The target is the chaperone protein TorD from Ferrimonas balearica.

Target sequence: MDEQEIREEVALAERRATLYWWFASMLCRELDSDQLNTLCSESGRVLLDALAEEPSLAPGCQKLRRALAGVQVLATPQLELAADYATAFLGDHLGSAPPYASVYVEPGGMMFQHPHQQMVQWLQQWQLAVSFDGNEPADHFAIMLDLMGNLVLKGVDSPEAQSAQSALLAEMLPPMRRWVTQCQRQPGFYAALAELLLAFVSLDQTLIEGEFSLAQ

Starting antibody Fv, with heavy (HC) and light (LC) chains each numbered sequentially: VH: QVQLVQSGAEVKKPGSSVKVSCKASGYTFTDYDIHWVRQAPGQGLEWMGVISAYSGRTYYNQRFKGRVTITADESTSTAYMELSSLRSEDTAVYYCARDRGYGPHFDYWGQGTLVTVSS VL: DIVMTQTPLSLSVTPGQPASISCRSSQSLLYRYGKTYLHWYLQKPGQSPQLLIYKVSNRFSGVPDRFSGSGSGTDFTLKISRVEAEDVGVYYCMQATHYPFTFGQGTKLEIK

This is the structural model for those sequences.
């Protein structure tokens, strides 16, 4: 490869990793005031406009903008998003959607089973520490997205990291589809974010599969 | 309206096998897990195992190790429980039950299938 | 396996009077993040079991408010504030916090 092809491959990987890490940061806990202000600023508008240029991402971007506009007219927008986060992800009622892979693929939704154990093994293999507080199961979608961002960057010059991306997507997408469906029972900002996230990860899987097919 | 309709009563000889069906209707089959629970005459409830209709993963009560197989057919919205090497103490009513897969609680039950094992 | 112990095993109650059923687990049912998957079922004579209470204290749809559940850790209670004739049957607690899922022995409620 010439130097320009290497720079283009690194730039693409950096953009992909940045998006995975952005989604991880949006999902790991409720948005704070700084994150909300950034998302509502010109830079947030530019980001969503860029994502919406891809037809499969446009519906999620539109729903996210509507949810942001709706929250911005309320007296305490950040507290409303924190309440939305708690209702969507932290409750134990029929409408909640805990963001853990095992909930959606393990019989009985039992945590700390195969998806968690697989993630612990991958985090050890790639020498990564979980940055979340407390005893979060490793199969939290935000942790899976964070790992994916790391694998994307490492994949530039590691065939093992390229293969690991496909393996992680195969573990993440089936439970994520069920999770996003469940999120729609509580419409709002986080339901829109989950829809956009699924569209992004699904698109990235398609591109990775096409890239491998062409390169190999 | 949600329904779980089970196959009819069976009389079996010791050493044989039985396969009970549970046909689901009124909901999206792959959104719920199917559990199997049995009740010997005059006795309490005993959990046998579960299948995720979405992923196909199963978990079995080790008490039945090697004798229970739970399957699901999405195309017919039907779950099955097969119990092999039948003994007289396997005489029971066998129930299927549905749960959403988070905080497992059985919101709808089949009508039950009596399996009698006698020589 | 977690052993679920119900007391009493049989209960005879005058209509309109309260009833209380205890369920005790051989180990804590506290799941991570404070969740406890302890459920109560009623099996009326000749019927399949039906869900009454899920996750310790949540009444299932259509269950009268005279039924309530409480407890934590290893000790759980189902209360009926005013027993009615339709409440006859066998009550089971079940834990779904740890595999294998296990039921209590059952408590038979009869009208005196």
């Amino acid at each position: 490869m010439d130097e320009q092809e290497i720079r283009e491959e690194v730039a693409l990987a950096e953009r992909r990793a940045t998006l995975y890490w952005w989604f991880a940061s949006m999902l790991c806990r409720e948005l704070d005031s700084d994150q909300l202000n950034t998302l509502c600023s010109e830079s947030g508008r530019v980001l969503l406009d860029a994502l919406a240029e891809e037809p499969s991402l446009a519906p999620g971007c539109q729903k996210l903008r509507r949810a942001l506009a709706g929250v911005q007219v309320l007296a305490t927008p950040q507290l409303e998003l924190a309440a939305d986060y708690a209702t969507a992800f932290l409750g134990d009622h029929l409408g909640s959607a805990p963001p853990y892979a095992s909930v959606y693929v393990e019989p009985g939704g039992m945590m700390f089973q195969h998806p968690h154990q697989q993630m612990v093994q991958w985090l050890q293999q790639w020498q990564l520490a979980v940055s979340f507080d407390g005893n979060e199961p490793a199969d939290h979608f935000a942790i899976m997205l964070d790992l994916m961002g790391n694998l994307v960057l490492k994949g530039v010059d590691s065939p093992e990291a390229q293969s690991a991306q496909s393996a992680l997507l195969a573990e993440m997408l089936p439970p994520m589809r069920r999770w996003v469906t469940q999120c729609q029972r509580q419409p709002g900002f986080y339901a829109a974010l989950a829809e956009l996230l699924l569209a992004f990860v699904s698109l990235d899987q398609t591109l990775i599969e096409g890239e491998f097919s062409l390169a190999q | 309206q949600v329904q779980l309709v089970q196959s009819g009563a069976e009389v079996k000889k010791p050493g044989s096998s039985v396969k009970v069906s549970c046909k689901a209707s009124g909901y999206t089959f792959t959104d719920y897990d199917i559990h199997w629970v049995r009740q010997a005459p005059g006795q309490g409830l005993e959990w046998m195992g579960v299948i995720s209709a979405y992923s196909g993963r199963t978990y079995y009560n080790q008490r039945f190790k090697g004798r229970v197989t739970i399957t699901a057919d999405e195309s017919t919205s039907t779950a099955y429980m097969e119990l092999s090497s039948l003994r007289s103490e396997d005489t029971a009513v066998y129930y299927c039950a549905r749960d959403r897969g988070y905080g497992p609680h059985f919101d709808y039950w089949g009508q039950g299938t009596l399996v009698t094992v006698s020589s | 396996d977690i052993v679920m112990t119900q007391t009493p095993l049989s209960l005879s109650v005058t209509p309109g009077q309260p009833a209380s059923i205890s369920c005790r687990s051989s180990q804590s049912l506290l799941y991570r993040y404070g969740k406890t998957y302890l459920h109560w079922y009623l099996q009326k004579p000749g019927q399949s079991p039906q869900l009454l209470i899920y996750k310790v204290s949540n009444r299932f749809s259509g269950v009268p408010d005279r039924f309530s559940g409480s407890g934590s850790g290893t000790d759980f209670t189902l209360k009926i504030s005013r027993v009615e004739a339709e409440d006859v049957g066998v009550y089971y607690c079940m834990q779904a916090t740890h595999y294998p899922f296990t039921f209590g022995q059952g408590t038979k409620l009869e009208i005196k």

Every structure and binding outcome here is a prediction drawn from a modeled interface, not a measurement.

## Variant 1

Which way does predicted affinity move with HC p.Arg57Met and LC p.Tyr99Ile? Nowhere; it stays equally poor. Trading a charge and an aromatic ring for hydrophobic side chains leaves the antibody without a reliable placement on TorD. The starting design remains the incumbent, our best so far.

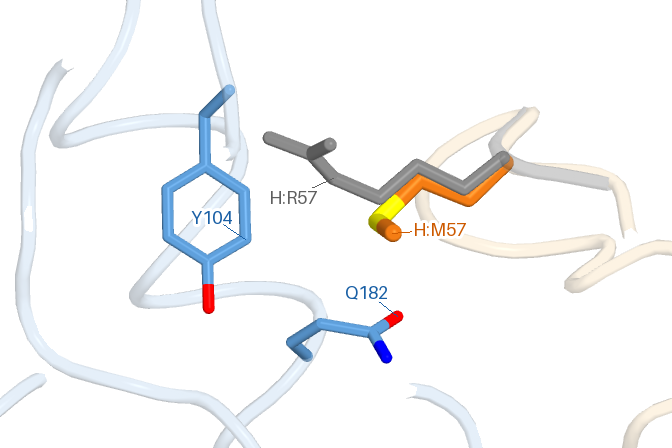
HC p.Arg57Met (old side chain gray, new orange) with target Tyr104 and Gln182 (blue), the old binder overlaid on the new pose. These views use one predicted model apiece and draw its polar contacts as dashes; the text goes by what most predictions agree on, which may be fewer bonds.

## Variant 2

With HC p.Asp31Gln and LC p.Tyr99Thr, is modeled binding tighter or looser? Neither; it is just as poor. Removing a charge from CDR-H1 and a ring from CDR-L3 yields no dependable interface, so the incumbent stays.

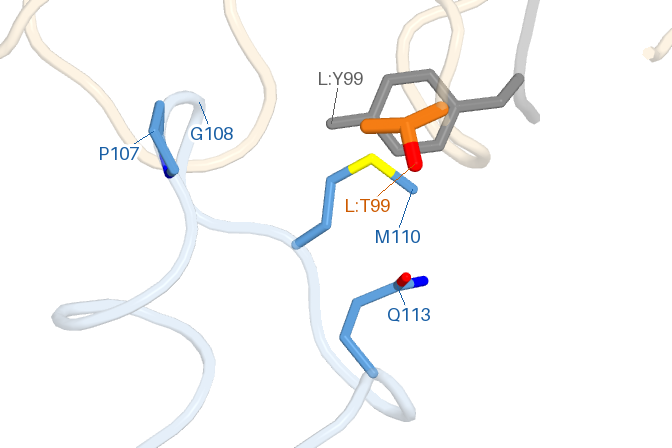
LC p.Tyr99Thr with target Pro107, Gly108, Met110 and Gln113.

## Variant 3

Do HC p.Gly101Tyr and LC p.Tyr33Asp improve predicted binding? No, it is equally poor, although this variant becomes the incumbent. CDR-H3 gains bulk and CDR-L1 a negative charge, but there are still no trustworthy contacts to interpret.

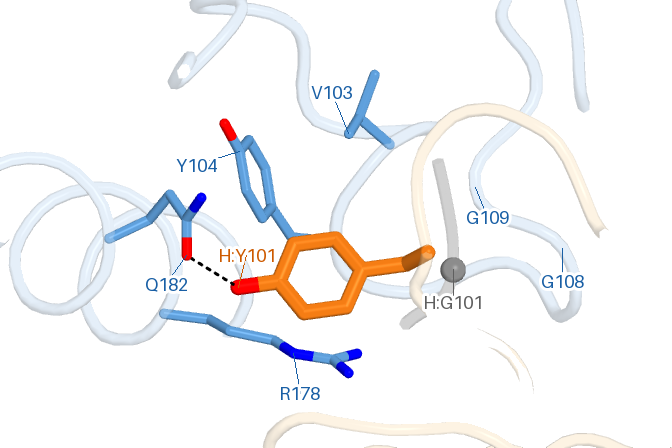
HC p.Gly101Tyr with target Val103, Tyr104 and Gly108.

## Variant 4

After HC p.Val50Trp and HC p.Tyr101Gly, how well should the antibody bind? As poorly as before, by prediction. A large ring in CDR-H2 alongside the restored glycine leaves the docking uncertain, and neither substitution is kept.

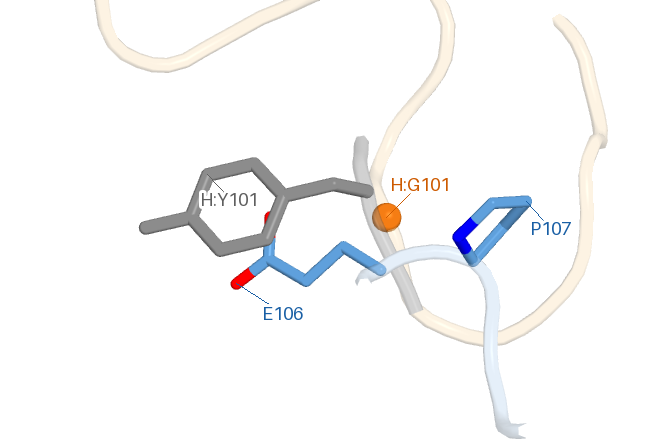
HC p.Tyr101Gly with target Glu106 and Pro107, the old binder overlaid on the new pose.

## Variant 5

Where do HC p.Pro104His and LC p.Lys55Asn take the computed affinity? Nowhere. Replacing a rigid proline and a charged lysine with polar residues produces no convincing complex, so the incumbent holds.

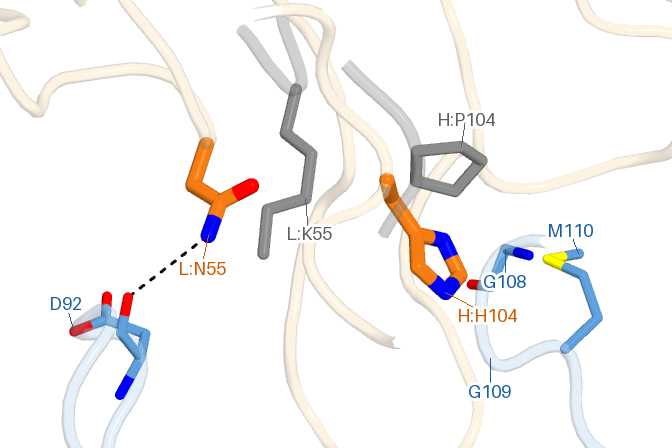
HC p.Pro104His and LC p.Lys55Asn with target Asp92, Gly108 and Met110.

## Variant 6

Would you expect tighter or looser binding with HC p.Tyr101Gly and LC p.Asn58Tyr? Far tighter, the model predicts, and both carry forward.

A credible interface now appears, where HC Gly101 grazes target Gly108 and LC Tyr58 brushes target Asp92. Such light contacts hardly explain the gain. Glycine may let CDR-H3 fit against TorD, but it cannot suffice alone, since the start and variant 4 also have it.

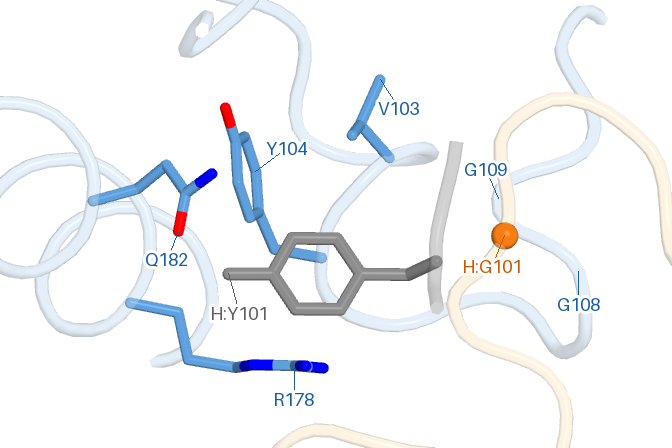
HC p.Tyr101Gly with target Val103, Tyr104 and Gly108.

## Variant 7

Is predicted binding better with HC p.Ser55Val, p.Gly101Ile and p.Tyr102Ile, plus LC p.Lys35Tyr? No, far worse, and the incumbent stays.

In the incumbent, HC Ser55 hydrogen-bonds to the backbone of target Val105. HC Tyr102 does likewise with target Ser96 while resting against Leu94, Pro98 and Val103, and LC Lys35 forms a salt bridge with target Asp92. The replacements remove two hydroxyls and a charge, and add bulk at HC 101. Any of these could explain why reliable docking disappears.

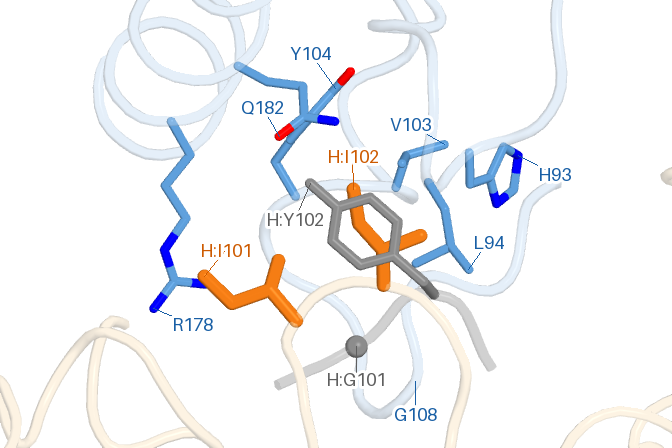
HC p.Tyr102Ile and p.Gly101Ile with target Leu94, Val103 and Gly108, the old binder overlaid on the new pose.

## Variant 8

How does modeled binding fare after HC p.Val50Ile, HC p.Ala53Pro and LC p.Tyr58Asn? About as well as before, so the incumbent remains.

HC Ile50 lies against target Pro107 as valine does, and HC 53 makes no lasting contact either way. LC 58 still skims target Asp92, suggesting its ring is dispensable. Elsewhere, HC Asp33 and HC Ser55 lose their packing against target Pro107 and Val105, respectively.

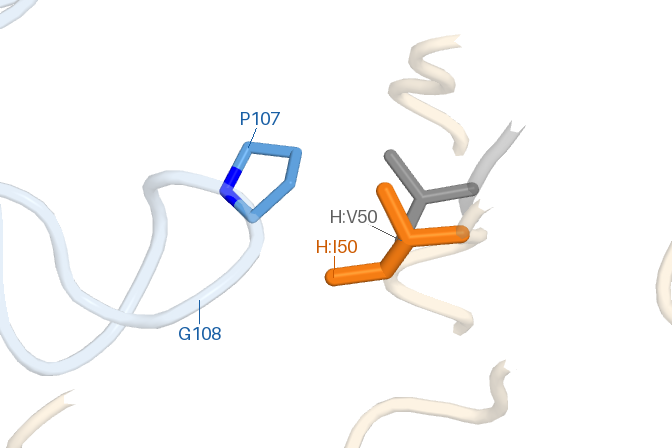
HC p.Val50Ile with target Pro107 and Gly108.

## Variant 9

Which way does predicted affinity go with HC p.Tyr54Glu, p.Arg57His, p.Tyr102Leu and p.Pro104Thr, plus LC p.Arg32Ile? Sharply downward, and none is kept.

Beforehand, HC Tyr54 nestles against target Val105, Pro174 and Arg178, while HC Arg57 pairs with target Glu106. HC Tyr102 bonds to the target backbone, HC Pro104 covers target Gly108 and Met110, and LC Arg32 leans on target Phe112. With five contacting residues changed together, we cannot pin the loss of a credible complex on one.

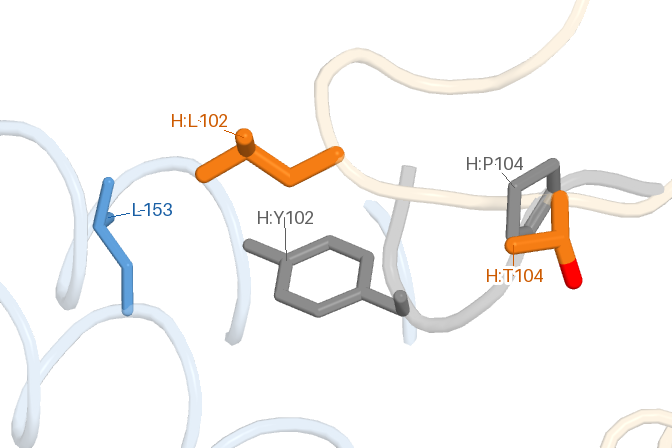
HC p.Tyr102Leu and p.Pro104Thr with target Leu153, the old binder overlaid on the new pose.

## Variant 10

Is modeled binding tighter or looser with HC p.Val50Ile, p.Ala53Pro, p.Thr58Lys and p.Arg100Leu, plus LC p.Tyr58Asn? Tighter, giving a new incumbent.

Three of these make little difference together in variant 8, which points toward HC 58 or HC 100. HC Arg100 presses on target Leu94 but sits near target Arg185, another positive charge. Leucine only brushes target His93 and Leu94, yet plausibly relieves that repulsion. HC Lys58 adds a faint touch on target Pro107, while HC Pro104 loses its packing against target Gly108.

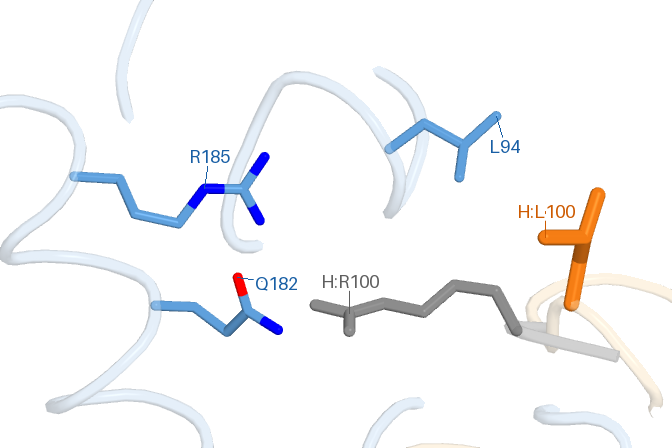
HC p.Arg100Leu with target Leu94, Gln182 and Arg185.

## Variant 11

Does predicted binding improve with HC p.Gly103Ser and LC p.Tyr31Met, p.Arg32His and p.Thr97Gly? No, it is far worse, and all are dropped.

In the incumbent, HC Gly103 bonds backbone to backbone with target Gly108. LC Tyr31 spans target Met110, Met111 and Phe112, hydrogen-bonding to the Met111 backbone and to Gln113. LC Arg32 meets target Phe112, and LC Thr97 grazes target Met110. The variant has no dependable placement, perhaps because methionine cannot reproduce tyrosine's bonds or serine crowds a close backbone approach.

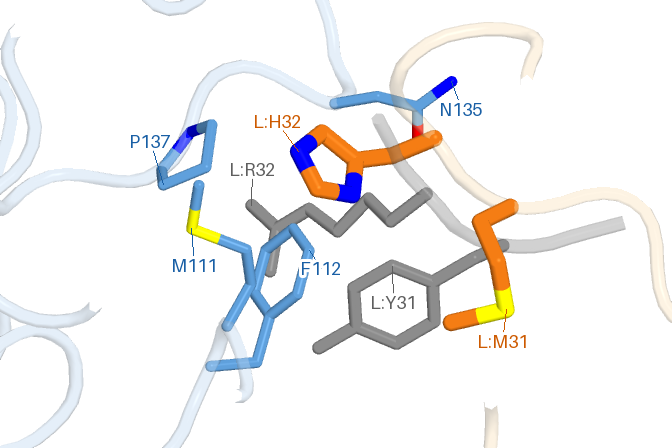
LC p.Arg32His and p.Tyr31Met with target Met111 and Phe112, the old binder overlaid on the new pose.

## Variant 12

After HC p.Ile50Thr, p.Arg57Phe and p.Asp99Asn, plus LC p.Arg32Gln, how well is the antibody expected to bind? Far less well, so the incumbent stands.

Docking again becomes uncertain. Phenylalanine cannot replace the salt bridge from HC Arg57 to target Glu106, and threonine offers target Pro107 less hydrophobic surface. The contact of LC Arg32 with target Phe112 and the slight one of HC Asp99 with target Gly108 may also matter.

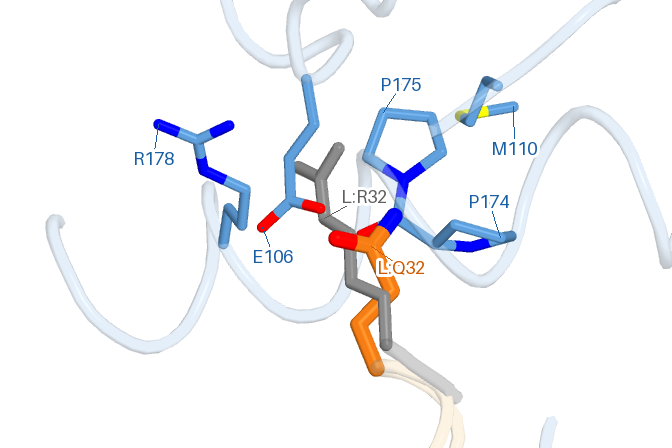
LC p.Arg32Gln with target Glu106, Met110 and Arg178, the old binder overlaid on the new pose.

## Variant 13

Where does computed affinity move with HC p.Thr30Asp, p.Leu100Tyr and p.Tyr102Arg, plus LC p.His98Lys? Slightly upward, and all four carry forward.

HC Arg102 keeps tyrosine's contact with target Val103 and hydrogen-bonds to target Gln182 and the backbone of His93 and Ser96. A long side chain rich in donors seems to suit this site. HC Tyr100 sits more fully against target Leu94, and HC 30 goes from grazing target Arg178 to bonding with it through the binder's backbone. LC 98 makes no lasting contact. Elsewhere, LC Lys55 gains a salt bridge to target Asp92 and HC Pro104 regains target Gly108, so credit is hard to assign.

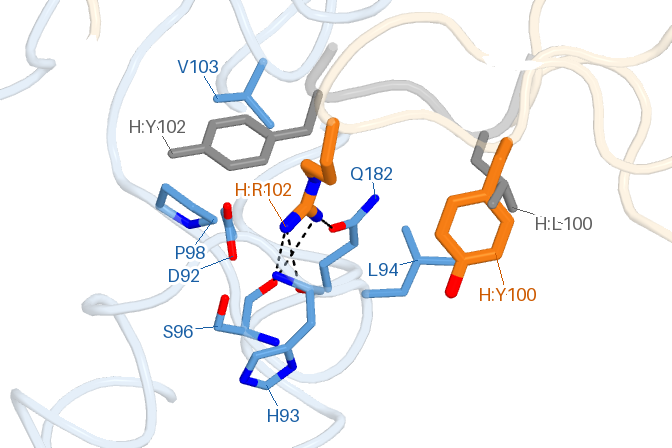
HC p.Tyr102Arg and p.Leu100Tyr with target His93, Leu94, Ser96, Val103 and Gln182.

## Variant 14

Would LC p.His39Asn and p.Lys98His tighten or loosen predicted binding? They tighten it slightly, making this the incumbent. Neither position holds a steady contact with TorD before or after, and HC Pro104 loses its packing against target Gly108, so the contacts leave this gain unexplained.

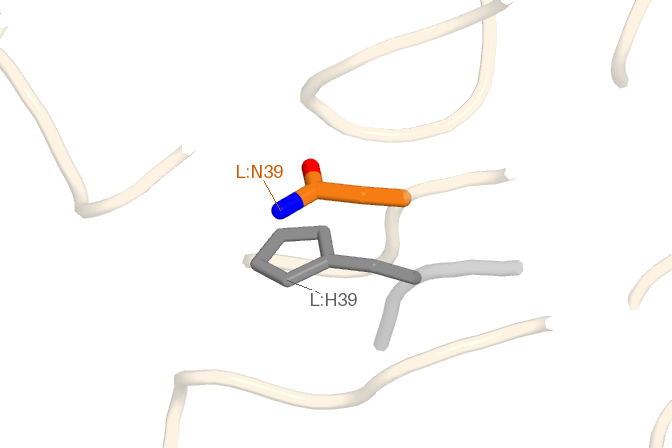
LC p.His39Asn, with no target residue near enough to draw.

## Variant 15

Is modeled binding better with HC p.Arg102Leu and LC p.Tyr31Ile? No, far worse, and the incumbent stays.

Neither aliphatic side chain can supply the old hydrogen bonds, from HC Arg102 to target His93, Ser96 and Gln182, or from LC Tyr31 to target Met111 and Gln113. Either loss might explain why no reliable complex emerges.

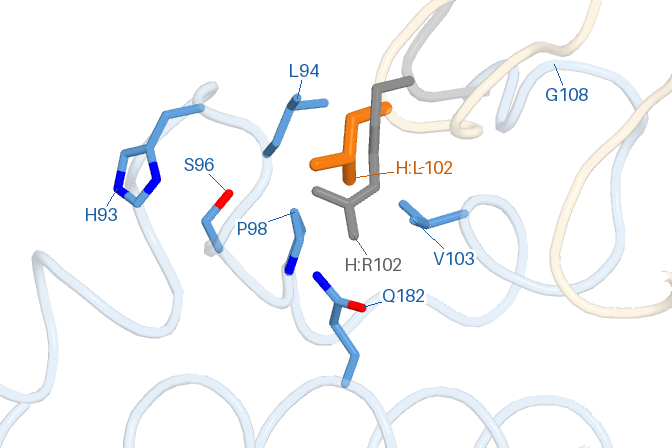
HC p.Arg102Leu with target His93, Ser96, Val103 and Gln182.

## What does TorD want from a binder?

Variant 14 is the best overall, predicted to bind far better than the start, with moderate confidence in its interface. It carries HC p.Thr30Asp, p.Val50Ile, p.Ala53Pro, p.Thr58Lys, p.Arg100Tyr and p.Tyr102Arg, plus LC p.Tyr33Asp and p.His39Asn.

Final sequence: VH: QVQLVQSGAEVKKPGSSVKVSCKASGYTFDDYDIHWVRQAPGQGLEWMGIISPYSGRKYYNQRFKGRVTITADESTSTAYMELSSLRSEDTAVYYCARDYGRGPHFDYWGQGTLVTVSS VL: DIVMTQTPLSLSVTPGQPASISCRSSQSLLYRDGKTYLNWYLQKPGQSPQLLIYKVSNRFSGVPDRFSGSGSGTDFTLKISRVEAEDVGVYYCMQATHYPFTFGQGTKLEIK

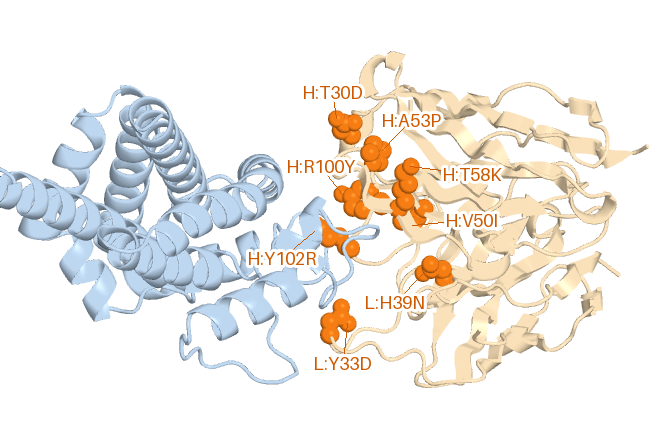
The final complex, with TorD pale blue, the binder pale orange and side chains that differ from the start as orange spheres.

The predictions favor a binder that combines packing with hydrogen bonds to TorD's exposed backbone. In CDR-H3, that means arginine or tyrosine at HC 102, an uncharged HC 100 against target Leu94, and glycines at HC 101 and 103 near target Gly108.

In CDR-H2, they favor valine or isoleucine at HC 50 against target Pro107, HC Tyr54 and HC Ser55 around target Val105, and HC Arg57 and HC Tyr59 by target Glu106 and Pro107. LC Tyr31 and LC Arg32 cover target Met110 through Gln113, while LC Lys35 and LC Lys55 complement the charge of target Asp92.

They argue against a positive charge near target Arg185, and against aliphatic replacements for the donors at HC 102 and LC 31. Each of these preferences is inferred from substitutions made in groups.